Engineer: The target is a PRD domain-containing protein from Clostridium: MEISQRLDILLESGVITKEVYYKLIRTVDELKAKHGIEINEENGGMFITHLSAAITRMDKGEPIESLDEIIIEQVKQDKNYGEAMKIMKTLNSVIDIEFPLEEETFIVTHLCSILN

The starting design is a 63-residue minibinder: NEDEEKEDIIKVIFDVAMDALEEAYLRMSKSEDEEEKEEAIESALKIAMKLAIALYRKFLKKQ

Predicted complex (target, then binder):
Amino acid sequence: MEISQRLDILLESGVITKEVYYKLIRTVDELKAKHGIEINEENGGMFITHLSAAITRMDKGEPIESLDEIIIEQVKQDKNYGEAMKIMKTLNSVIDIEFPLEEETFIVTHLCSILN
Amino acid sequence: NEDEEKEDIIKVIFDVAMDALEEAYLRMSKSEDEEEKEEAIESALKIAMKLAIALYRKFLKKQ
């Protein structure tokens, strides 16, 4: 399965709106163009799925507001944390959402896994 | 090809359901508000229901 097929399934099933669908397409494109990261099903299937849910939560005004501080501190210890935070700035810009710390932490965790 | 499409859809449904369950678990484990816990469970169930209906429409209505 290609990432574009995953996005088609998410849209056709009603999990994401058309607006979210195009934001995720642009996100995949910008990760390749700006950061040299090619998202595929193996490295990015769960990342795309999680990101789609996070955007949807933000659109509803229902972000995750509580996260164990141990988890937040552990992600900062990842060797890829600095690069992942640079990518996170791209995501905030492309998606046009400022993710709160709790949502950011999980997105960055996925990014660190992709970079590994 | 249709078997591969079915497997792809099932994988996406599974991934979305797992993501929704993790969210519900997080909200329930950090909340002292019983109403918030119920809303988290309800949200996860609505997502699962939405996906089940989509699977039914895509594969069972074609028969």
């Amino acid at each position: 399965m290609e990432i574009s097929q995953r996005l088609d399934i998410l849209l056709e099933s009603g999990v994401i709106t058309k607006e979210v669908y195009y934001k995720l397409i642009r996100t995949v494109d910008e990760l390749k163009a700006k950061h040299g990261i090619e998202i595929n099903e193996e490295n990015g299937g769960m990342f795309i799925t999680h990101l789609s849910a996070a955007i949807t939560r933000m659109d509803k005004g229902e972000p995750i507001e509580s996260l164990d501080e141990i988890i937040i501190e552990q992600v900062k210890q990842d060797k890829n944390y600095g690069e992942a935070m640079k990518i996170m700035k791209t995501l905030n810009s492309v998606i046009d959402i400022e993710f709160p710390l709790e949502e950011e932490t999980f997105i960055v965790t996925h990014l660190c896994s992709i970079l590994n | 090809n249709e078997d591969e499409e079915k497997e792809d859809i099932i994988k996406v449904i599974f991934d979305v359901a797992m993501d929704a369950l993790e969210e519900a678990y997080l909200r329930m484990s950090k909340s002292e508000d019983e109403e918030e816990k119920e809303e988290a469970i309800e949200s996860a169930l609505k997502i699962a229901m939405k996906l089940a209906i989509a699977l039914y429409r895509k594969f069972l209505k074609k028969q």

How does it sit?

Analyst: The structures and binding changes here are all computed predictions, with nothing measured. The binder's first helix makes most of the contact. Its Val12 lies among target Met1, Arg6, Ile9 and Leu10, its Asp15 and Glu23 form salt bridges with target Arg6 and Arg57, and its Asp19 hydrogen-bonds to target His50. Farther along, binder Leu26 meets target Leu67 and Phe106.

Engineer: What happens with D15N and K50M?

Analyst: Predicted binding is greatly reduced, and the candidate cannot be placed reliably. Asparagine lacks the charge that binder Asp15 offers target Arg6, a plausible cause. Binder Lys50, in the second helix, has no lasting contact to lose, but its substitution may also contribute.

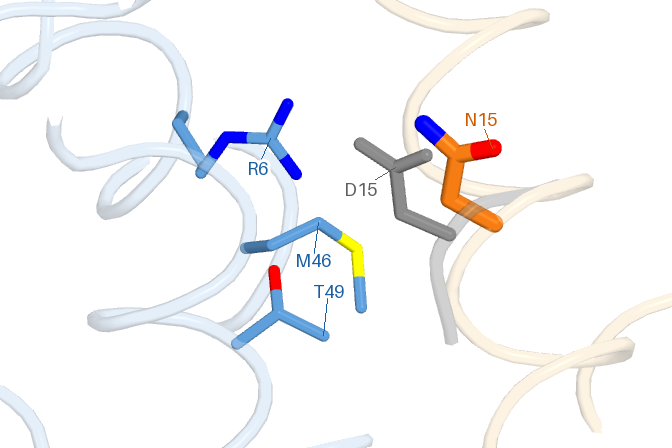
D15N overlaid on the earlier pose near target Arg6, Met46 and Thr49, with old side chains gray, new ones orange and target residues blue. The close-ups each come from a single predicted structure, whose polar contacts are dashed; a bond that most other predictions lack is treated as absent in the text.

Engineer: And I9M with L26Y?

Analyst: The pair is predicted to be neutral, so the template stays. Binder Met9 only grazes target Ile9 and Ser13, where isoleucine rested against the former. Binder Tyr26 keeps target Phe106 and exchanges Leu67 for Ile71, suggesting that this greasy patch has room for a ring.

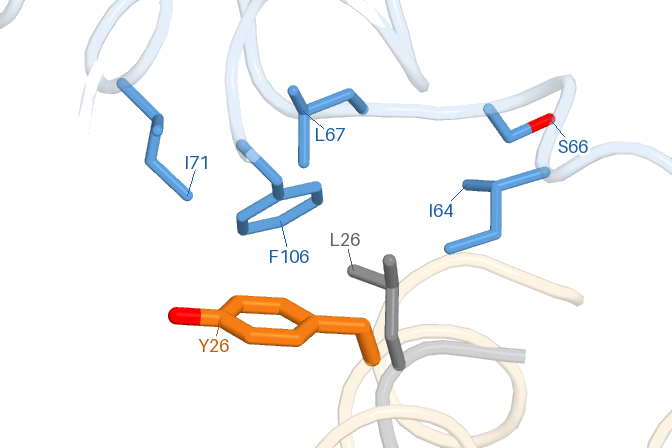
L26Y near target Leu67, Ile71 and Phe106.

Engineer: What about A54K and K58Y, in the second helix?

Analyst: This is a better predicted binder and becomes the template. Binder Ala54 had no consistent partner, whereas lysine reaches the backbone of target Gly14 with a hydrogen bond. Binder Lys58 merely brushed target Glu12, while tyrosine hydrogen-bonds to it and lies against target Ile9 and Ser13. Either substitution could help anchor this helix, apparently outweighing some lost contact between the first helix and target Arg57 and Glu62.

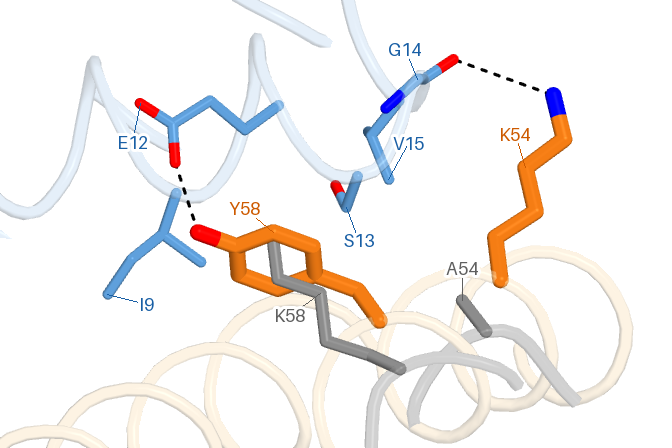
K58Y and A54K near target Ile9, Glu12, Ser13 and Gly14, with the old binder overlaid on the new pose.

Engineer: How do E22K and E23L fare?

Analyst: Predicted binding is improved, and both enter the template. Binder position 22 goes from skimming target His110 to no regular contact. Binder Leu23 gives up the salt bridge to target Arg57 but keeps Ile64 and adds His50 and Phe106. I infer that these rings and the isoleucine suit a hydrophobic neighbor better than an acid, though the pair shares the credit. Elsewhere, binder Lys46 gains a salt bridge to target Glu62, and binder Ile47 meets target Thr56.

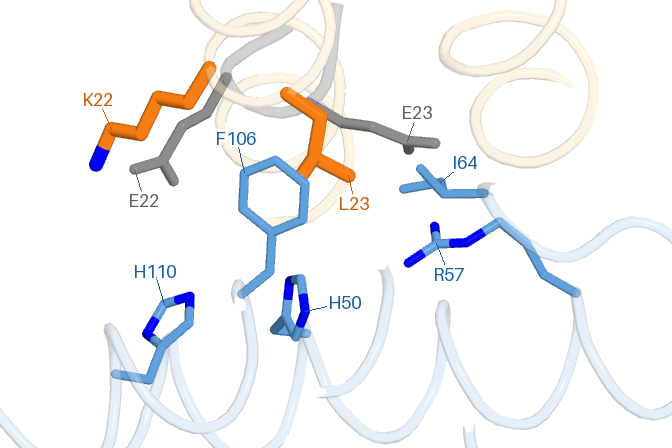
E23L and E22K near target His50, Arg57, Ile64, Phe106 and His110.

Engineer: What do D15T and L51M do?

Analyst: They are expected to hurt badly, and no trustworthy pose emerges. Threonine cannot supply binder Asp15's salt bridge to target Arg6. Methionine may also fit target Val15 and Ala53 less well than binder Leu51 does, but without a pose both explanations are tentative.

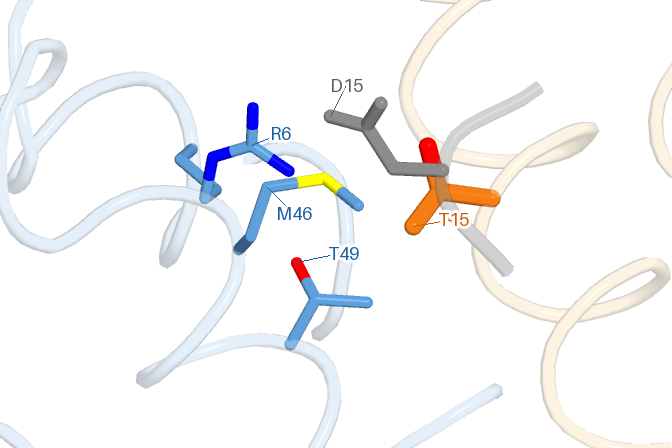
D15T near target Arg6, Met46 and Thr49.

Engineer: Take V16A with D19W.

Analyst: That makes a much poorer predicted binder. Binder position 16 trades contact with target Thr49 for a backbone hydrogen bond to target His50. Binder Trp19 loses aspartate's hydrogen bond to His50, makes one to target His110, and spreads across target Met46, His50 and Phe106. The pose shifts, however, separating binder Leu23 from target Ile64 and binder Leu26 from target Phe106. The bulky ring may win its contacts at its neighbors' expense.

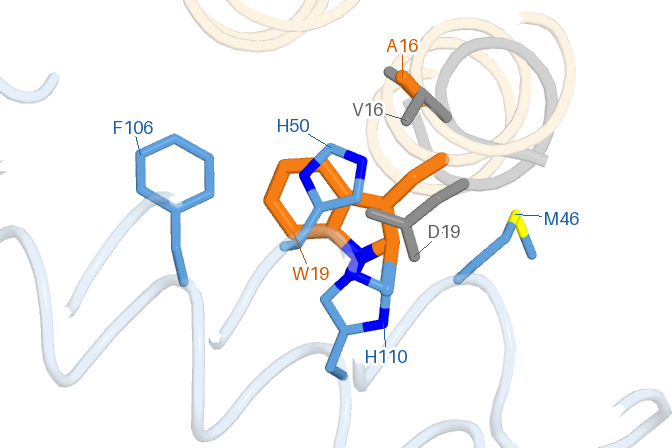
D19W and V16A near target Met46, His50, Phe106 and His110, with the old binder overlaid on the new pose.

Engineer: How about D15E and L55W?

Analyst: Together they are predicted to be very harmful. Binder Glu15 preserves the salt bridge to target Arg6 and contact with Met46, though not Thr49. Binder Trp55 loses leucine's hold on target Ser13 and Val15, and binder Lys46 and Ile47 part from target Glu62 and Thr56. Tryptophan may be too large to seat the second helix, although the longer acid could also matter.

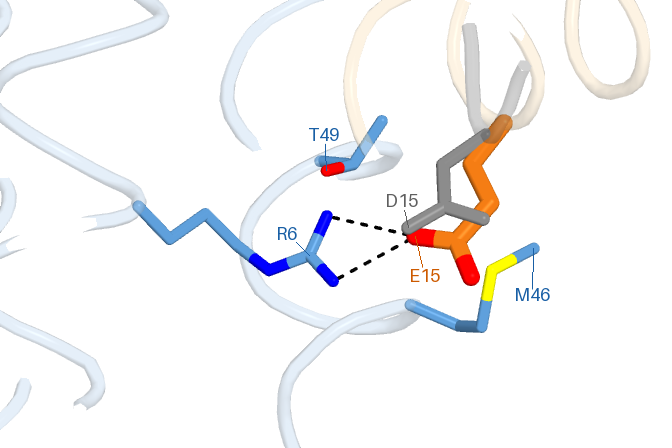
D15E near target Arg6, Met46 and Thr49.

Engineer: And D8N, L23M and L55A together?

Analyst: Predicted binding is sharply reduced. Binder Asn8 still touches target Met1, and binder Met23 retains target His50, Ile64 and Phe106. Binder Ala55, however, falls short of target Ser13 and Val15, and the bridge from binder Lys46 to target Glu62 disappears. Since both alanine and tryptophan lose leucine's contacts, position 55 probably needs an intermediate size.

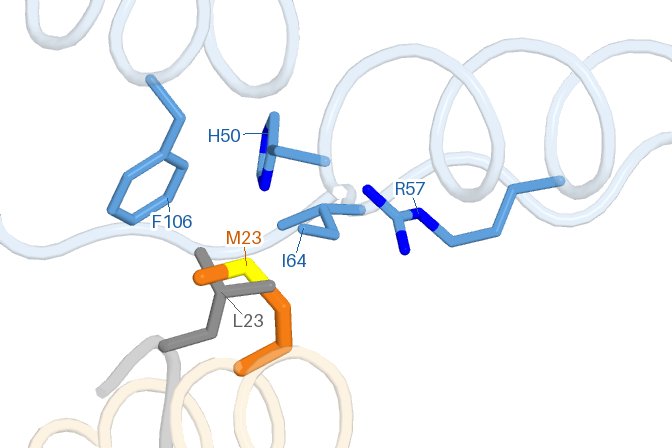
L23M near target His50, Arg57, Ile64 and Phe106.

Engineer: What comes of D8N with R27E and S31F?

Analyst: These are predicted to be beneficial, and the template takes all three. Binder Asn8 keeps target Met1. Binder Glu27 stays against target Ile64 but loses arginine's hydrogen bond to the backbone of target Ser66. In the binder's loop, Phe31 reaches Ser66 where serine had no stable contact, and binder Lys30 settles against target Ser66 and Leu67. Fuller coverage of this target loop may explain the gain, though no substitution is isolated.

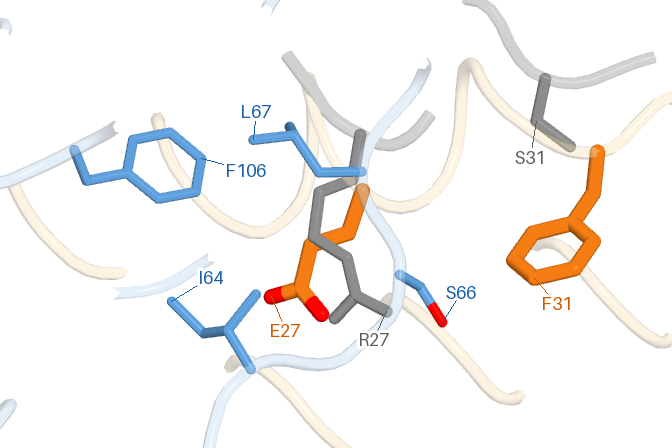
R27E and S31F near target Ile64, Ser66, Leu67 and Phe106.

Engineer: Do E7R and M18T change anything?

Analyst: Predicted binding is essentially unchanged, and the template stands. Binder position 7 engages the target with neither charge. Binder Thr18 sits more closely against target Met46 than methionine did, while binder Val12 loses target Leu10. These small differences may cancel.

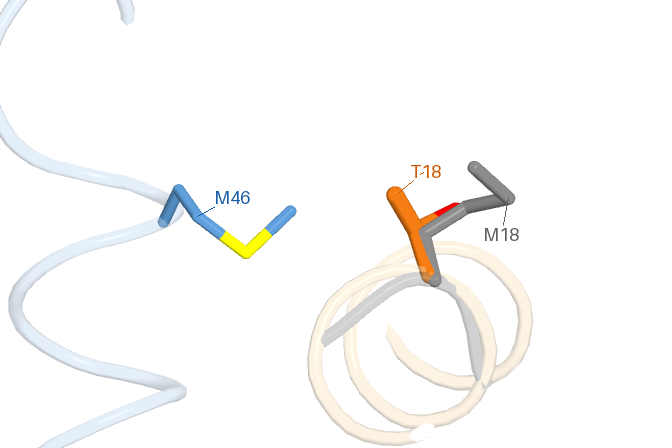
M18T near target Met46.

Engineer: What about A20L, L23T and S43K?

Analyst: The combination is predicted to be strongly deleterious. Binder positions 20 and 43 have no persistent target contact before or after. Binder Thr23 keeps target Ile64 but loses His50 and Phe106, as might be expected of a shorter, more polar side chain. Binder Phe31 and Lys46 also let go of target Ser66 and Glu62.

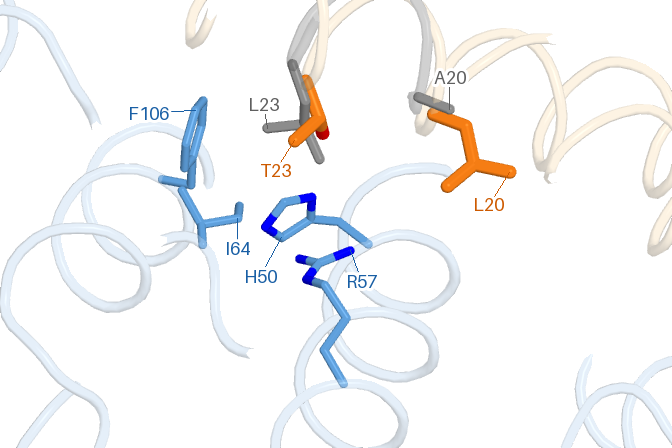
L23T and A20L near target His50, Arg57, Ile64 and Phe106.

Engineer: And L26V with L51A?

Analyst: This candidate is a far poorer predicted binder. Binder Val26 still meets target Ile71 and Phe106, while binder Ala51 keeps target Val15 but loses Ala53. Contacts with target Glu62, Ile64 and Ser66 also drop away. Shrinking both leucines probably leaves the interface underfilled, with each one's share unknown.

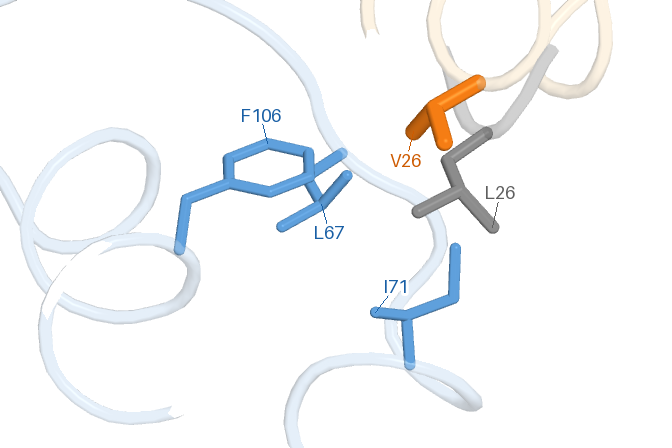
L26V near target Leu67, Ile71 and Phe106.

Engineer: How do E5L and M49R turn out?

Analyst: They are predicted to be harmless but bring no clear gain, so neither is kept. Binder Leu5 removes a negative charge near target Glu12 and touches target Ile9, although binder Val12 loses target Leu10. Binder position 49 stays clear of the target. Relieving that apparent repulsion seems to be worth little here.

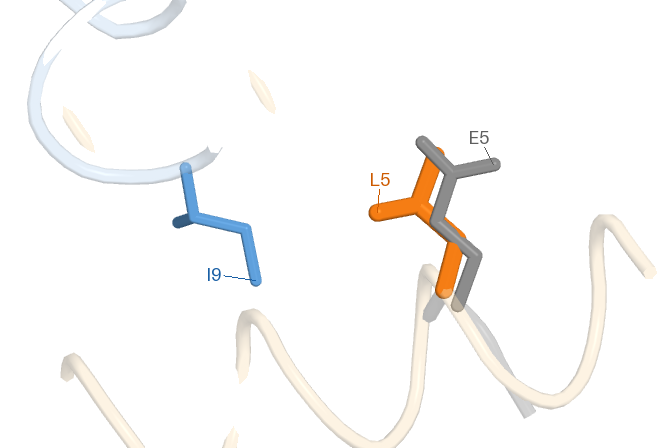
E5L near target Ile9.

Engineer: Suppose A20L and L23T come with K62L.

Analyst: Predicted binding is heavily reduced. Binder Thr23 again retains only target Ile64, and binder positions 20 and 62 remain without regular partners. Binder Lys46 and Ile47 lose target Glu62 and Thr56. The repeated result implicates the shared A20L and L23T, without separating them.

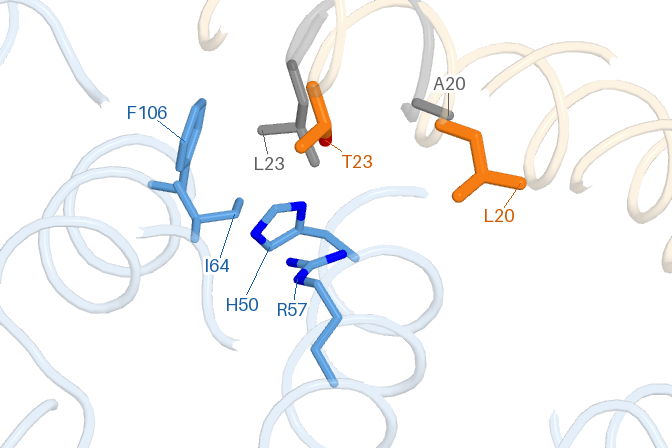
L23T and A20L near target His50, Arg57, Ile64 and Phe106.

Engineer: What is the effect of D19S, I47L and K54I?

Analyst: They are expected to hurt considerably. Binder Ser19 preserves the hydrogen bond to target His50, though without a charge. Binder Leu47 just brushes target Arg57, where isoleucine lay against Thr56, Arg57 and Lys60, so branching may matter. Binder Ile54 touches target Ser13 and Gly14 but loses Val15 and lysine's hydrogen bond to the Gly14 backbone. Any of the three could contribute.

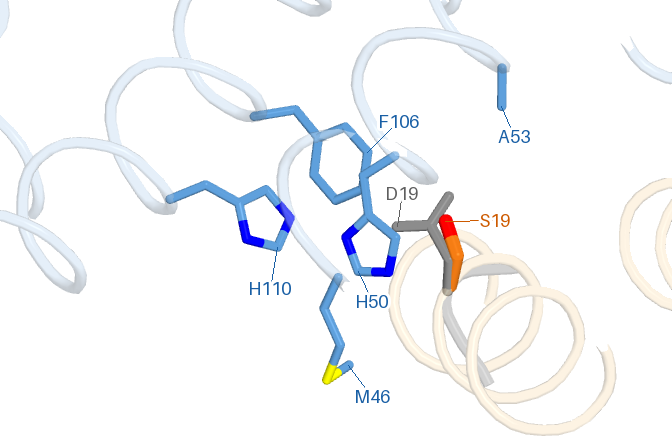
D19S near target Met46, His50, Ala53, Phe106 and His110.

Engineer: And M18T with A20L?

Analyst: The result is a much poorer predicted binder. Binder Thr18 loses methionine's slight contact with target Met46, and binder Leu20 only skims target Arg57, while binder Phe31 and Lys46 lose target Ser66 and Glu62. M18T was tolerated alongside E7R, so suspicion falls on A20L. Its own contacts do not explain the loss, but leucine might crowd the binder's helices. That also leaves the cost of L23T uncertain.

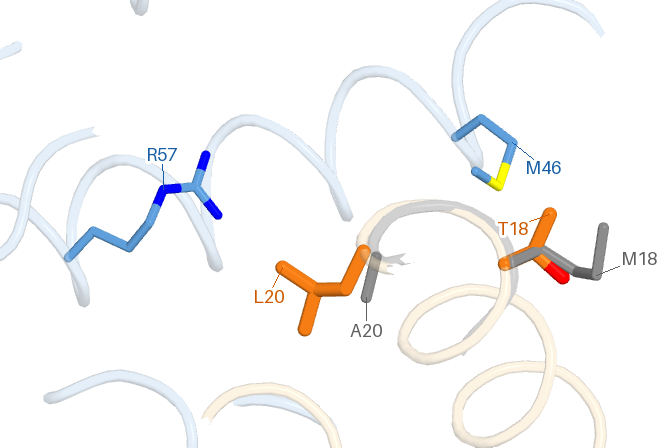
M18T and A20L near target Met46 and Arg57.

Engineer: Which design is best overall?

Analyst: The template carrying D8N, E22K, E23L, R27E, S31F, A54K and K58Y is a far better predicted binder than the start, with a confidently modelled interface: NEDEEKENIIKVIFDVAMDALKLAYLEMSKFEDEEEKEEAIESALKIAMKLAIKLYRYFLKKQ

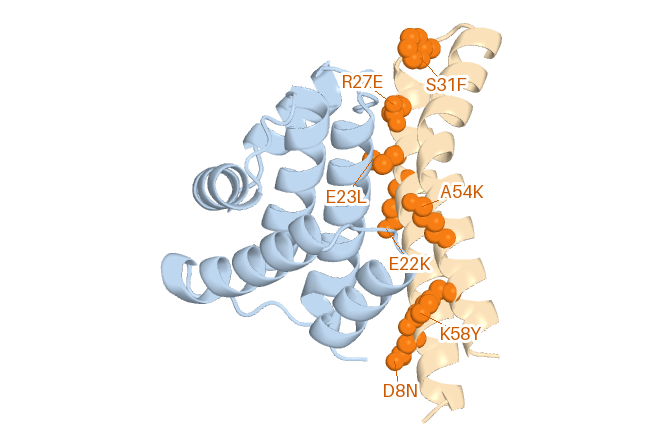
The final complex, with the target pale blue, the binder pale orange and side chains that differ from the start as orange spheres.

Engineer: What does this target want from a binder?

Analyst: The predictions favor both helices engaged, though combined substitutions make individual preferences inferences. On the binder's first helix, they favor Val12 against the target's N-terminal hydrophobic residues, Asp15 paired with target Arg6, and Asp19 hydrogen-bonded to target His50. Sizable hydrophobic side chains at binder positions 23 and 26 cover target Ile64, Ile71 and Phe106, with Phe31 extending to target Ser66.

On the second helix, they favor Ile47 against target Thr56, Arg57 and Lys60, leucines at 51 and 55 around target Val15, and Lys54 and Tyr58 hydrogen-bonding to target Gly14 and Glu12. Binder Lys46 adds a salt bridge to target Glu62 that many poorer candidates lose. The predictions argue against removing the charge at binder position 15, adding bulk at 19 or 20, shrinking the interface leucines, or putting tryptophan at 55.